# Fitting a minibinder to Blautia probable endopeptidase p60

This site on the probable endopeptidase p60 from Blautia mixes hydrophobic side chains with charged groups and exposed backbone. A binder must cover the oily parts while compensating polar atoms for the water they lose.

Target sequence: MTAQGLYDICTPVSQSEAQPGDLIFFTGTYDAGVPVTHIGIYVGNGQMIHCGHPVQYTSINSPYWQSHFYGFGRW

Starting minibinder, 70 residues: MEEAIVKFLHALGGTDEKLVREAAKNMLENWEKLGLSPKESMYDILMAMMEDLSPEEKEEQLKKHEEAFQ

This is the structural model for those sequences.
């Protein structure tokens, strides 16, 4: 399953409705030929877990992740 | 099954037990409502999360997650 594939099957969720366990999607983090290029697991408090380098908690409100934000999804 | 999801999230670097457990509970409830296998769903998420990693990084992540998939 790709990040775009998971995005396509998720129910869209607004940022105000996002809950721990929802997926967060990003665009343009590498050249994939599709809008959605990266995925994380939202854990609340503006934090996600993702396979960054290294794998870690990351603030979704950093300039980088905000500039690439695509949406939240509930699966 | 909730504990397997917690282990999965821990392997991804989620160290805050309270946040990780709440996330795991919600994910399990959603998958059960959709009739999805939690093991297959976790695997699909892991594959999507690793899509931009090198082969060596993917192998490392798969090893970290073996215990969660028991």
């Amino acid at each position: 399953m790709t990040a775009q594939g998971l995005y396509d099957i998720c129910t869209p969720v607004s940022q105000s409705e996002a809950q721990p366990g929802d997926l967060i999607f990003f665009t343009g983090t590498y050249d994939a030929g599709v809008p959605v290029t990266h995925i994380g697991i939202y854990v609340g408090n503006g934090q996600m877990i993702h396979c960054g380098h290294p794998v870690q908690y990351t603030s979704i409100n950093s300039p980088y992740w905000q500039s690439h934000f695509y949406g939240f999804g509930r699966w | 099954m909730e504990e397997a999801i917690v282990k999965f999230l821990h392997a991804l670097g989620g160290t805050d037990e309270k946040l990780v457990r709440e996330a795991a509970k919600n994910m399990l409830e959603n998958w059960e409502k959709l009739g999805l296998s939690p093991k297959e769903s976790m695997y699909d998420i892991l594959m999507a999360m690793m899509e931009d990693l090198s082969p060596e990084e993917k192998e490392e992540q798969l090893k970290k997650h073996e215990e969660a998939f028991q």

All structures and binding effects here are computed, not measured. Each candidate alters the binder and is compared with the baseline, the best design so far.

## Candidate 1

Aspartate 44 to glutamate accompanies glutamate 57 to serine. Asp44, in helix 3, rests on target Met1 and Trp75; Glu57, in helix 4, hydrogen-bonds to target His53.

Per the model, the pair probably leaves recognition intact, so the baseline stays. Glu44 reaches the target's Met1 backbone with a hydrogen bond, perhaps offsetting the one Ser57 loses.

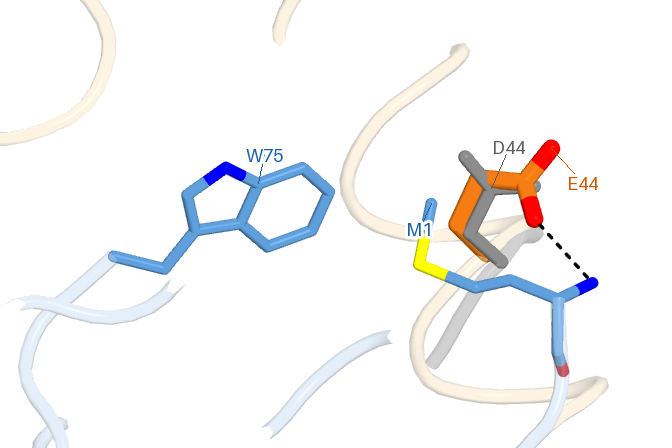
Aspartate 44 (gray) to glutamate (orange), with target Met1 and Trp75 (blue). Dashes in these pictures mark polar contacts in a single prediction; some don't hold up in repeat predictions, and the text doesn't count them.

## Candidate 2

Helix 2 changes asparagine 30 to glutamine and leucine 34 to glutamine. The originals touch target Arg74 and Trp75, respectively.

At first pass, the prediction seems binding-neutral, and neither is kept. Gln30 still meets Arg74, while Gln34 trades packing for a hydrogen bond to Trp75's backbone, apparently an even exchange.

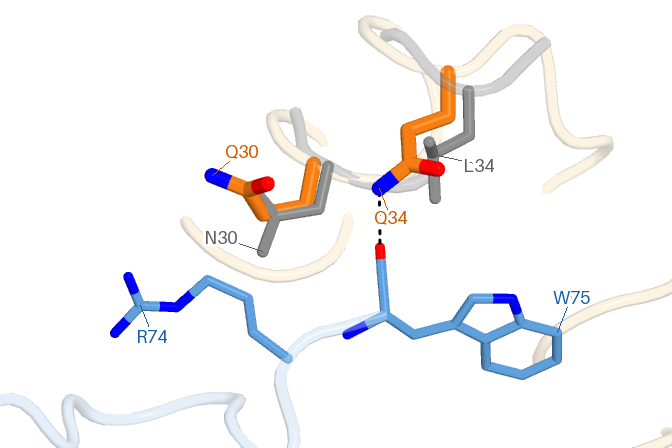
Asparagine 30 and leucine 34 to glutamine, with target Arg74 and Trp75.

## Candidate 3

Leucine 9 to methionine joins glutamine 61 to phenylalanine. Leu9, in helix 1, touches target Ile41; Gln61, in helix 4, touches target Cys51.

The changes seem to do nothing for predicted binding and are dropped. Met9 adds target Ile49 and Phe61 shifts to target Val55, but losses elsewhere may cancel any benefit.

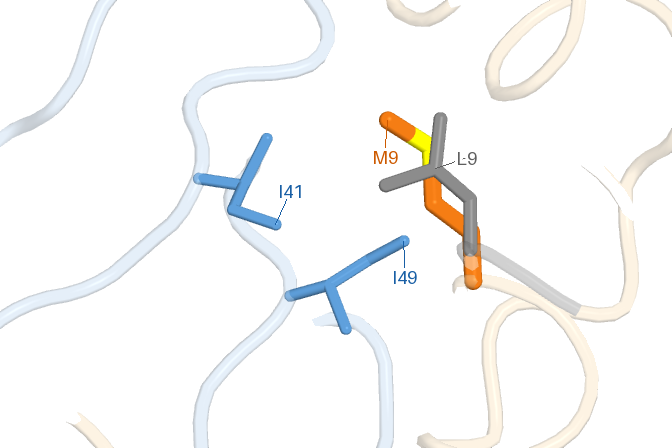
Leucine 9 to methionine, with target Ile41 and Ile49.

## Candidate 4

Helix 2 changes asparagine 26 to serine and methionine 27 to tyrosine. Asn26 hydrogen-bonds to the target's Pro20 backbone; Met27 covers target Gly21 and Ile41.

The model suggests impaired recognition, so the baseline stands. Ser26 has no stable partner, and Tyr27 bonds to Gly21's backbone but leaves Ile41. Either loss could be responsible.

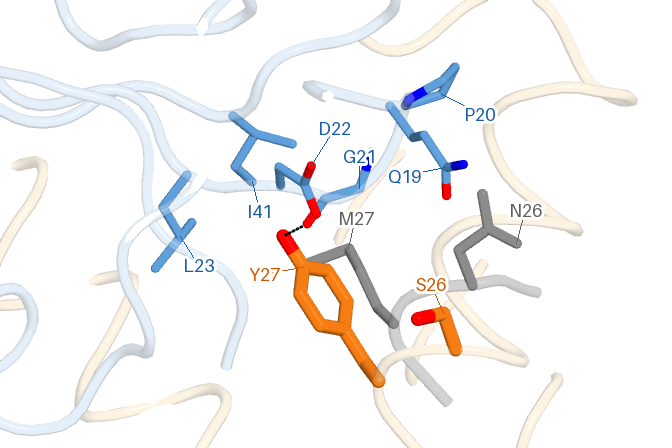
Asparagine 26 to serine and methionine 27 to tyrosine, with target Pro20, Gly21 and Ile41.

## Candidate 5

Leucine 9 to phenylalanine comes with asparagine 30 to arginine. The originals contact target Ile41 and Arg74, respectively.

The pair seems to help predicted binding and becomes the baseline. Phe9 spans target Ile41 and Ile49; Arg30 forms a salt bridge with target Asp22, despite Arg74's nearby positive charge. Broader hydrophobic cover, charge pairing or both may contribute.

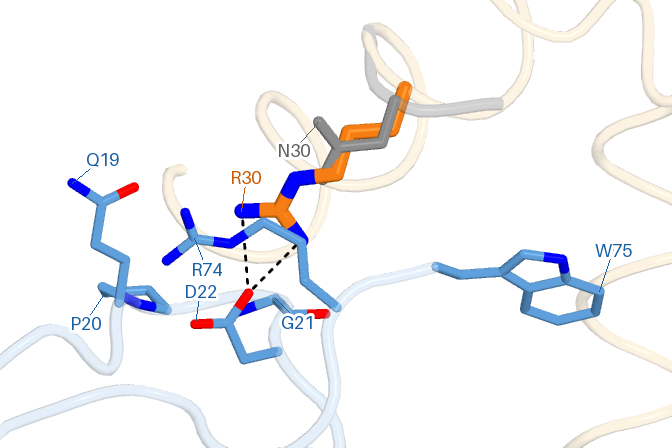
Asparagine 30 to arginine, with target Asp22 and Arg74.

## Candidate 6

Methionine 27 to tyrosine is paired with glutamate 51 to threonine. Met27 covers target Gly21 and Ile41; Glu51, in helix 3, lies against target Tyr30, hydrogen-bonding to it and to the target's Ala3 backbone.

The changes seem to hurt modelled binding greatly and are discarded. Tyr27 keeps both contacts and bonds to Gly21's backbone, but Thr51 only grazes Tyr30, probably too short to replace glutamate.

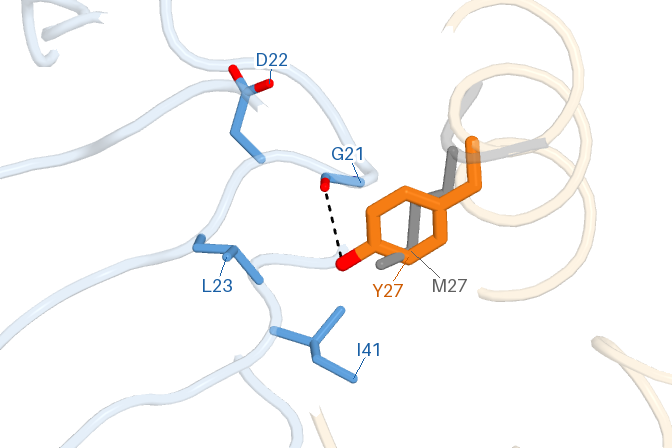
Methionine 27 to tyrosine, with target Gly21 and Ile41.

## Candidate 7

Leucine 36 to glutamate accompanies glutamate 51 to lysine. Leu36, in a loop, touches target Trp75; Glu51 bonds to target Ala3 and Tyr30.

Per the model, recognition is probably unchanged, and the baseline stays. Glu36 only brushes Trp75. Lys51 loses the hydrogen bonds but still lies against Tyr30, which may suffice.

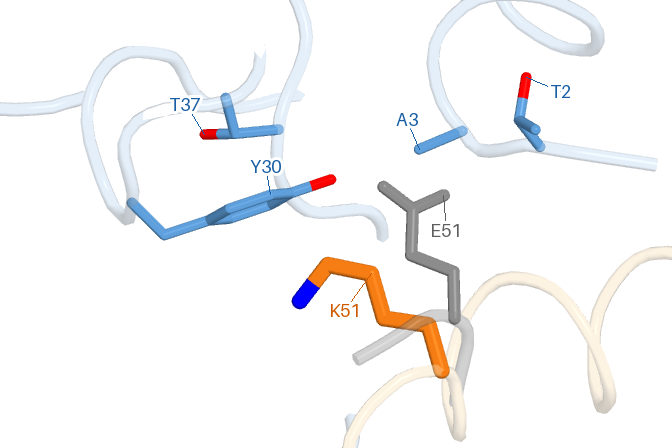
Glutamate 51 to lysine, with target Ala3 and Tyr30.

## Candidate 8

Helix 3 changes serine 41 to methionine and glutamate 51 to alanine. Ser41 touches target Trp75; Glu51 links target Ala3 and Tyr30.

A quick reading of the prediction shows weaker binding, so neither is kept. Met41 retains Trp75, while Ala51 scarcely reaches Tyr30. Uncovering that ring is a plausible cost, though methionine's bulk may matter too.

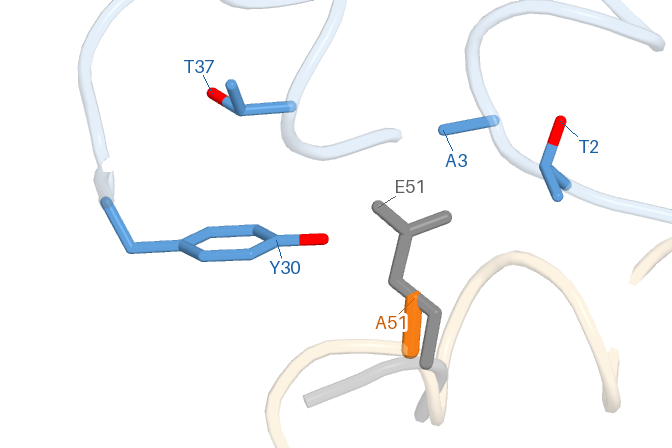
Glutamate 51 to alanine, with target Ala3 and Tyr30.

## Candidate 9

Phenylalanine 9 to leucine joins alanine 23 to lysine. Phe9 spans target Ile41 and Ile49; Ala23, in helix 2, sits against target Pro20 and Val43.

The changes seem to hurt predicted binding severely and are dropped. Leu9 nearly disengages, and Lys23 moves to target Gly21. A long, charged chain probably fits alanine's nonpolar niche poorly.

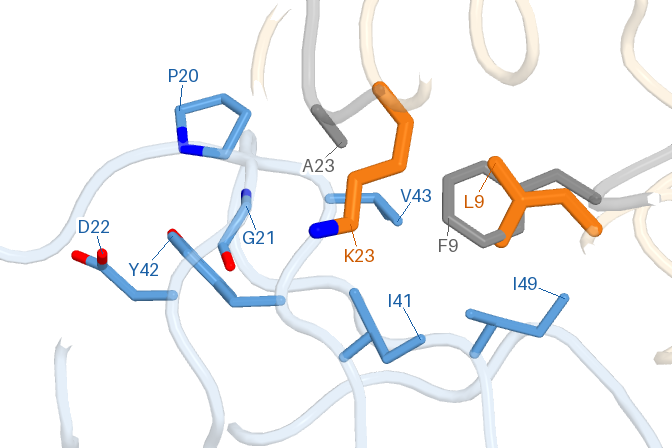
Phenylalanine 9 to leucine and alanine 23 to lysine, with target Pro20, Gly21, Ile41 and Ile49.

## Candidate 10

Glycine 13 to tyrosine comes with alanine 23 to phenylalanine. Gly13, in a loop, grazes target Tyr57; Ala23 meets target Pro20 and Val43.

In the model, the pair probably impairs recognition; the baseline stands. Tyr13 reaches target Val55, and Phe23 adds target Gly21, Ile41 and Ile49. Binder Leu12, however, loses Ile49 and Val55, suggesting that the rings displace existing packing.

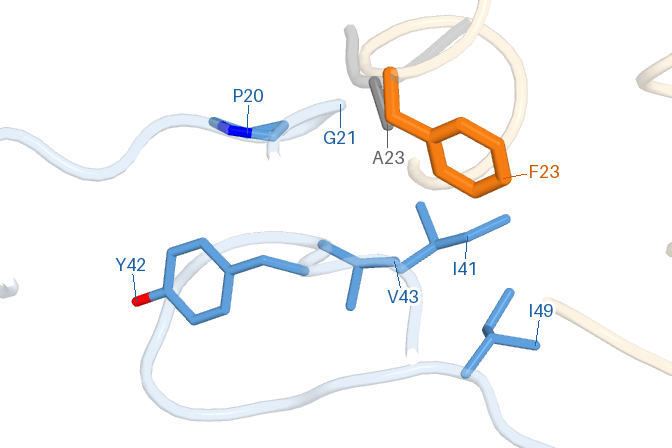
Alanine 23 to phenylalanine, with target Pro20, Ile41, Val43 and Ile49.

## Candidate 11

Methionine 27 to asparagine accompanies arginine 30 to glutamine. Met27 covers target Gly21 and Ile41; Arg30 pairs with target Asp22 and touches target Arg74.

The pair seems to weaken computed binding and is dropped. Asn27 bonds to Gly21's backbone but leaves Ile41; Gln30 adds target Trp75 but lacks the salt bridge. The new contacts apparently cannot repay those losses.

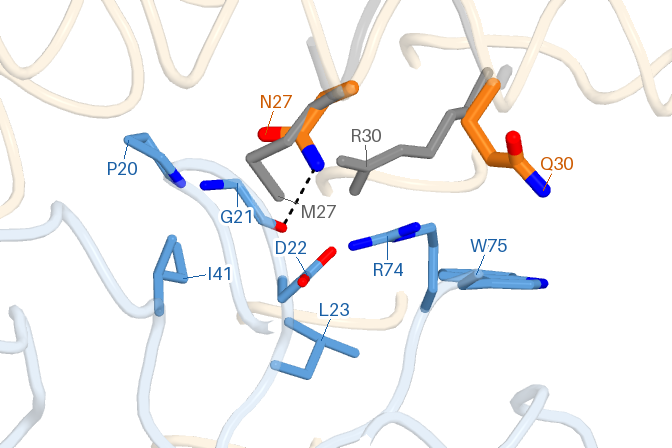
Methionine 27 to asparagine and arginine 30 to glutamine, with target Gly21, Asp22, Ile41 and Arg74.

## Candidate 12

Arginine 30 to lysine joins glutamate 51 to histidine. Arg30 meets target Asp22 and Arg74; Glu51 bonds to target Ala3 and Tyr30.

The changes seem to make no difference to predicted binding, and the baseline stays. Lys30 still touches Arg74, and His51 Tyr30, suggesting that the vanished salt bridge and hydrogen bonds are dispensable.

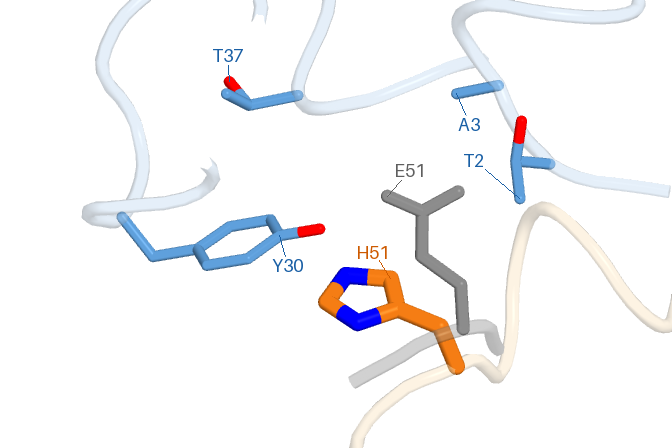
Glutamate 51 to histidine, with target Ala3 and Tyr30.

## Candidate 13

Aspartate 52 to asparagine is paired with glutamate 57 to aspartate. Asp52, in a loop, rests on target Tyr30; Glu57 now only brushes target His53.

Per the model, the pair probably enhances recognition, and it becomes the baseline. Asn52 keeps Tyr30, while Asp57 hydrogen-bonds to His53. That bond, or removing a charge beside the ring, may explain the gain.

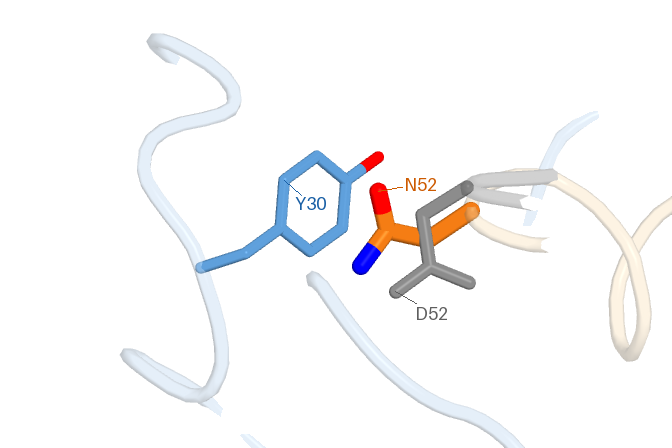
Aspartate 52 to asparagine, with target Tyr30.

## Candidate 14

Phenylalanine 9 to methionine accompanies alanine 23 to serine. Phe9 covers target Ile41 and Ile49; Ala23 touches target Pro20 and Val43.

At first pass, predicted binding seems to suffer, so neither is kept. Met9 loses Ile41 and Ser23 loses Val43, probably leaving the hydrophobic strands less well covered.

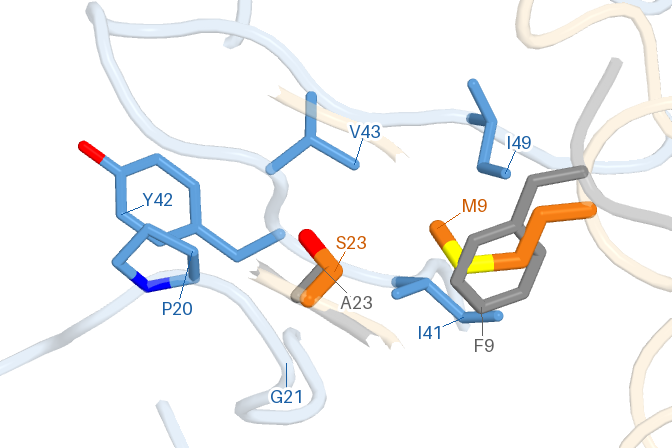
Phenylalanine 9 to methionine and alanine 23 to serine, with target Pro20, Ile41, Val43 and Ile49.

## Candidate 15

Leucine 34 to glutamine joins aspartate 44 to serine. Leu34 touches target Trp75, and Asp44 target Met1.

The changes seem to hurt modelled binding and are dropped. Gln34 bonds to Trp75's backbone, and Ser44 touches Met1 and Trp75. Gln34 is tolerated in candidate 2, casting suspicion on serine, though its contacts offer no explanation.

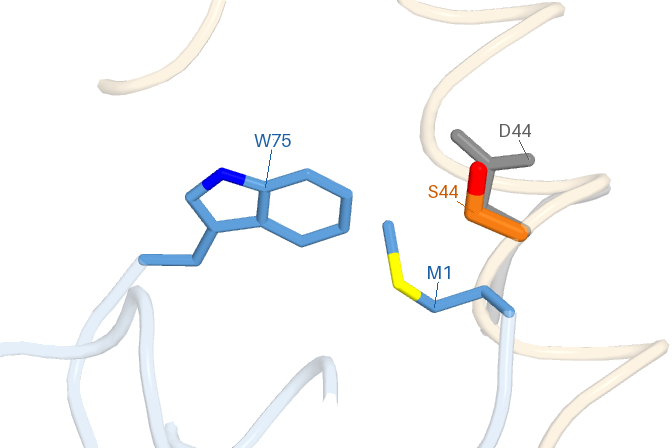
Aspartate 44 to serine, with target Met1 and Trp75.

## Candidate 16

Helix 3 changes serine 41 to asparagine and methionine 47 to arginine. Ser41 meets target Trp75; Met47 grazes target Met1.

The model indicates probably poorer recognition, and the baseline stands. Both positions keep their contacts, but binder Leu34 leaves Trp75. With candidate 8, this hints that position 41 has little spare room.

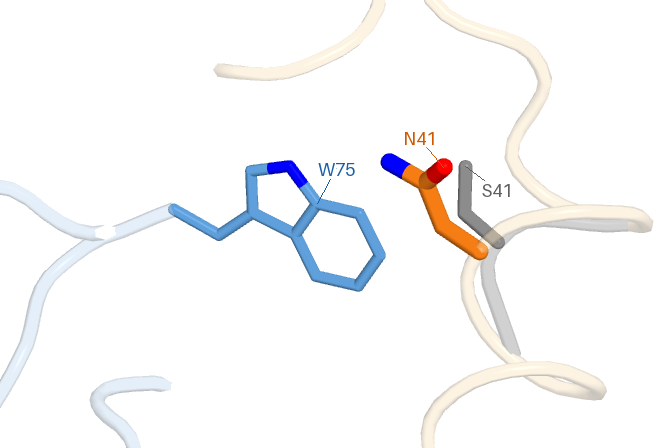
Serine 41 to asparagine, with target Trp75.

## Candidate 17

Helix 4 changes glutamine 61 to arginine and histidine 65 to phenylalanine. Gln61 now touches target Val55; His65 has no lasting target contact.

The pair seems to help predicted binding and is kept. Arg61 spans target Cys51 and Val55, while Phe65 stays off the target. Arginine's reach may help, as might an effect of Phe65 within the binder.

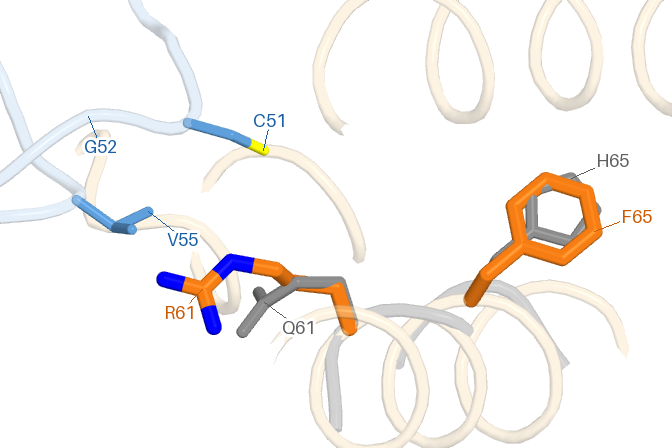
Glutamine 61 to arginine and histidine 65 to phenylalanine, with target Cys51 and Val55.

## What the target wants

Candidate 17 is the best overall, carrying Phe9, Arg30, Asn52, Asp57, Arg61 and Phe65. Its predicted binding is far better than the starting design's, and its interface is modelled with confidence.

Final sequence: MEEAIVKFFHALGGTDEKLVREAAKNMLERWEKLGLSPKESMYDILMAMMENLSPEDKEERLKKFEEAFQ

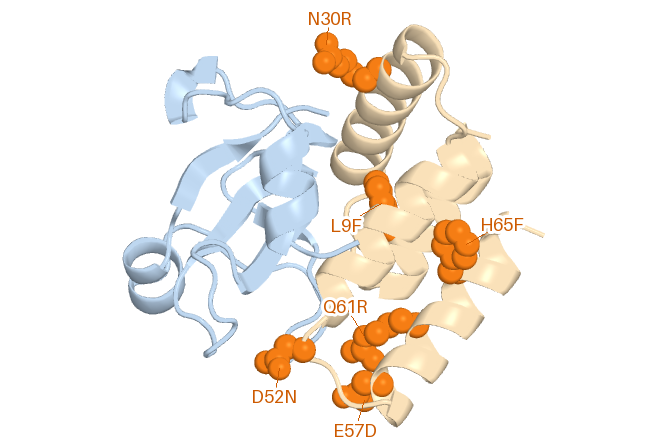
The final complex, with target pale blue, binder pale orange and changed side chains as orange spheres.

Because changes come in pairs, preferences at single positions are inferences. The predictions favor hydrophobic cover over target Ile41, Val43 and Ile49, supplied by an aromatic ring at binder position 9, a small alanine at 23 and methionine at 27. Binder Ile45 and Met49, never varied, complete this core.

Beside target Tyr30, they favor a side chain at binder position 51 long enough to lie against the ring, whatever its charge, and neutral Asn52 together with Asp57. Around target Met1, Arg74 and Trp75, they support keeping binder Arg30 or Lys30, a small Ser41 and an acidic residue at 44. In helix 4, they favor Arg61 with Phe65.

The predictions argue against bulky or polar residues at binder position 23, tyrosine or asparagine at 27, larger residues at 41 and short ones at 51.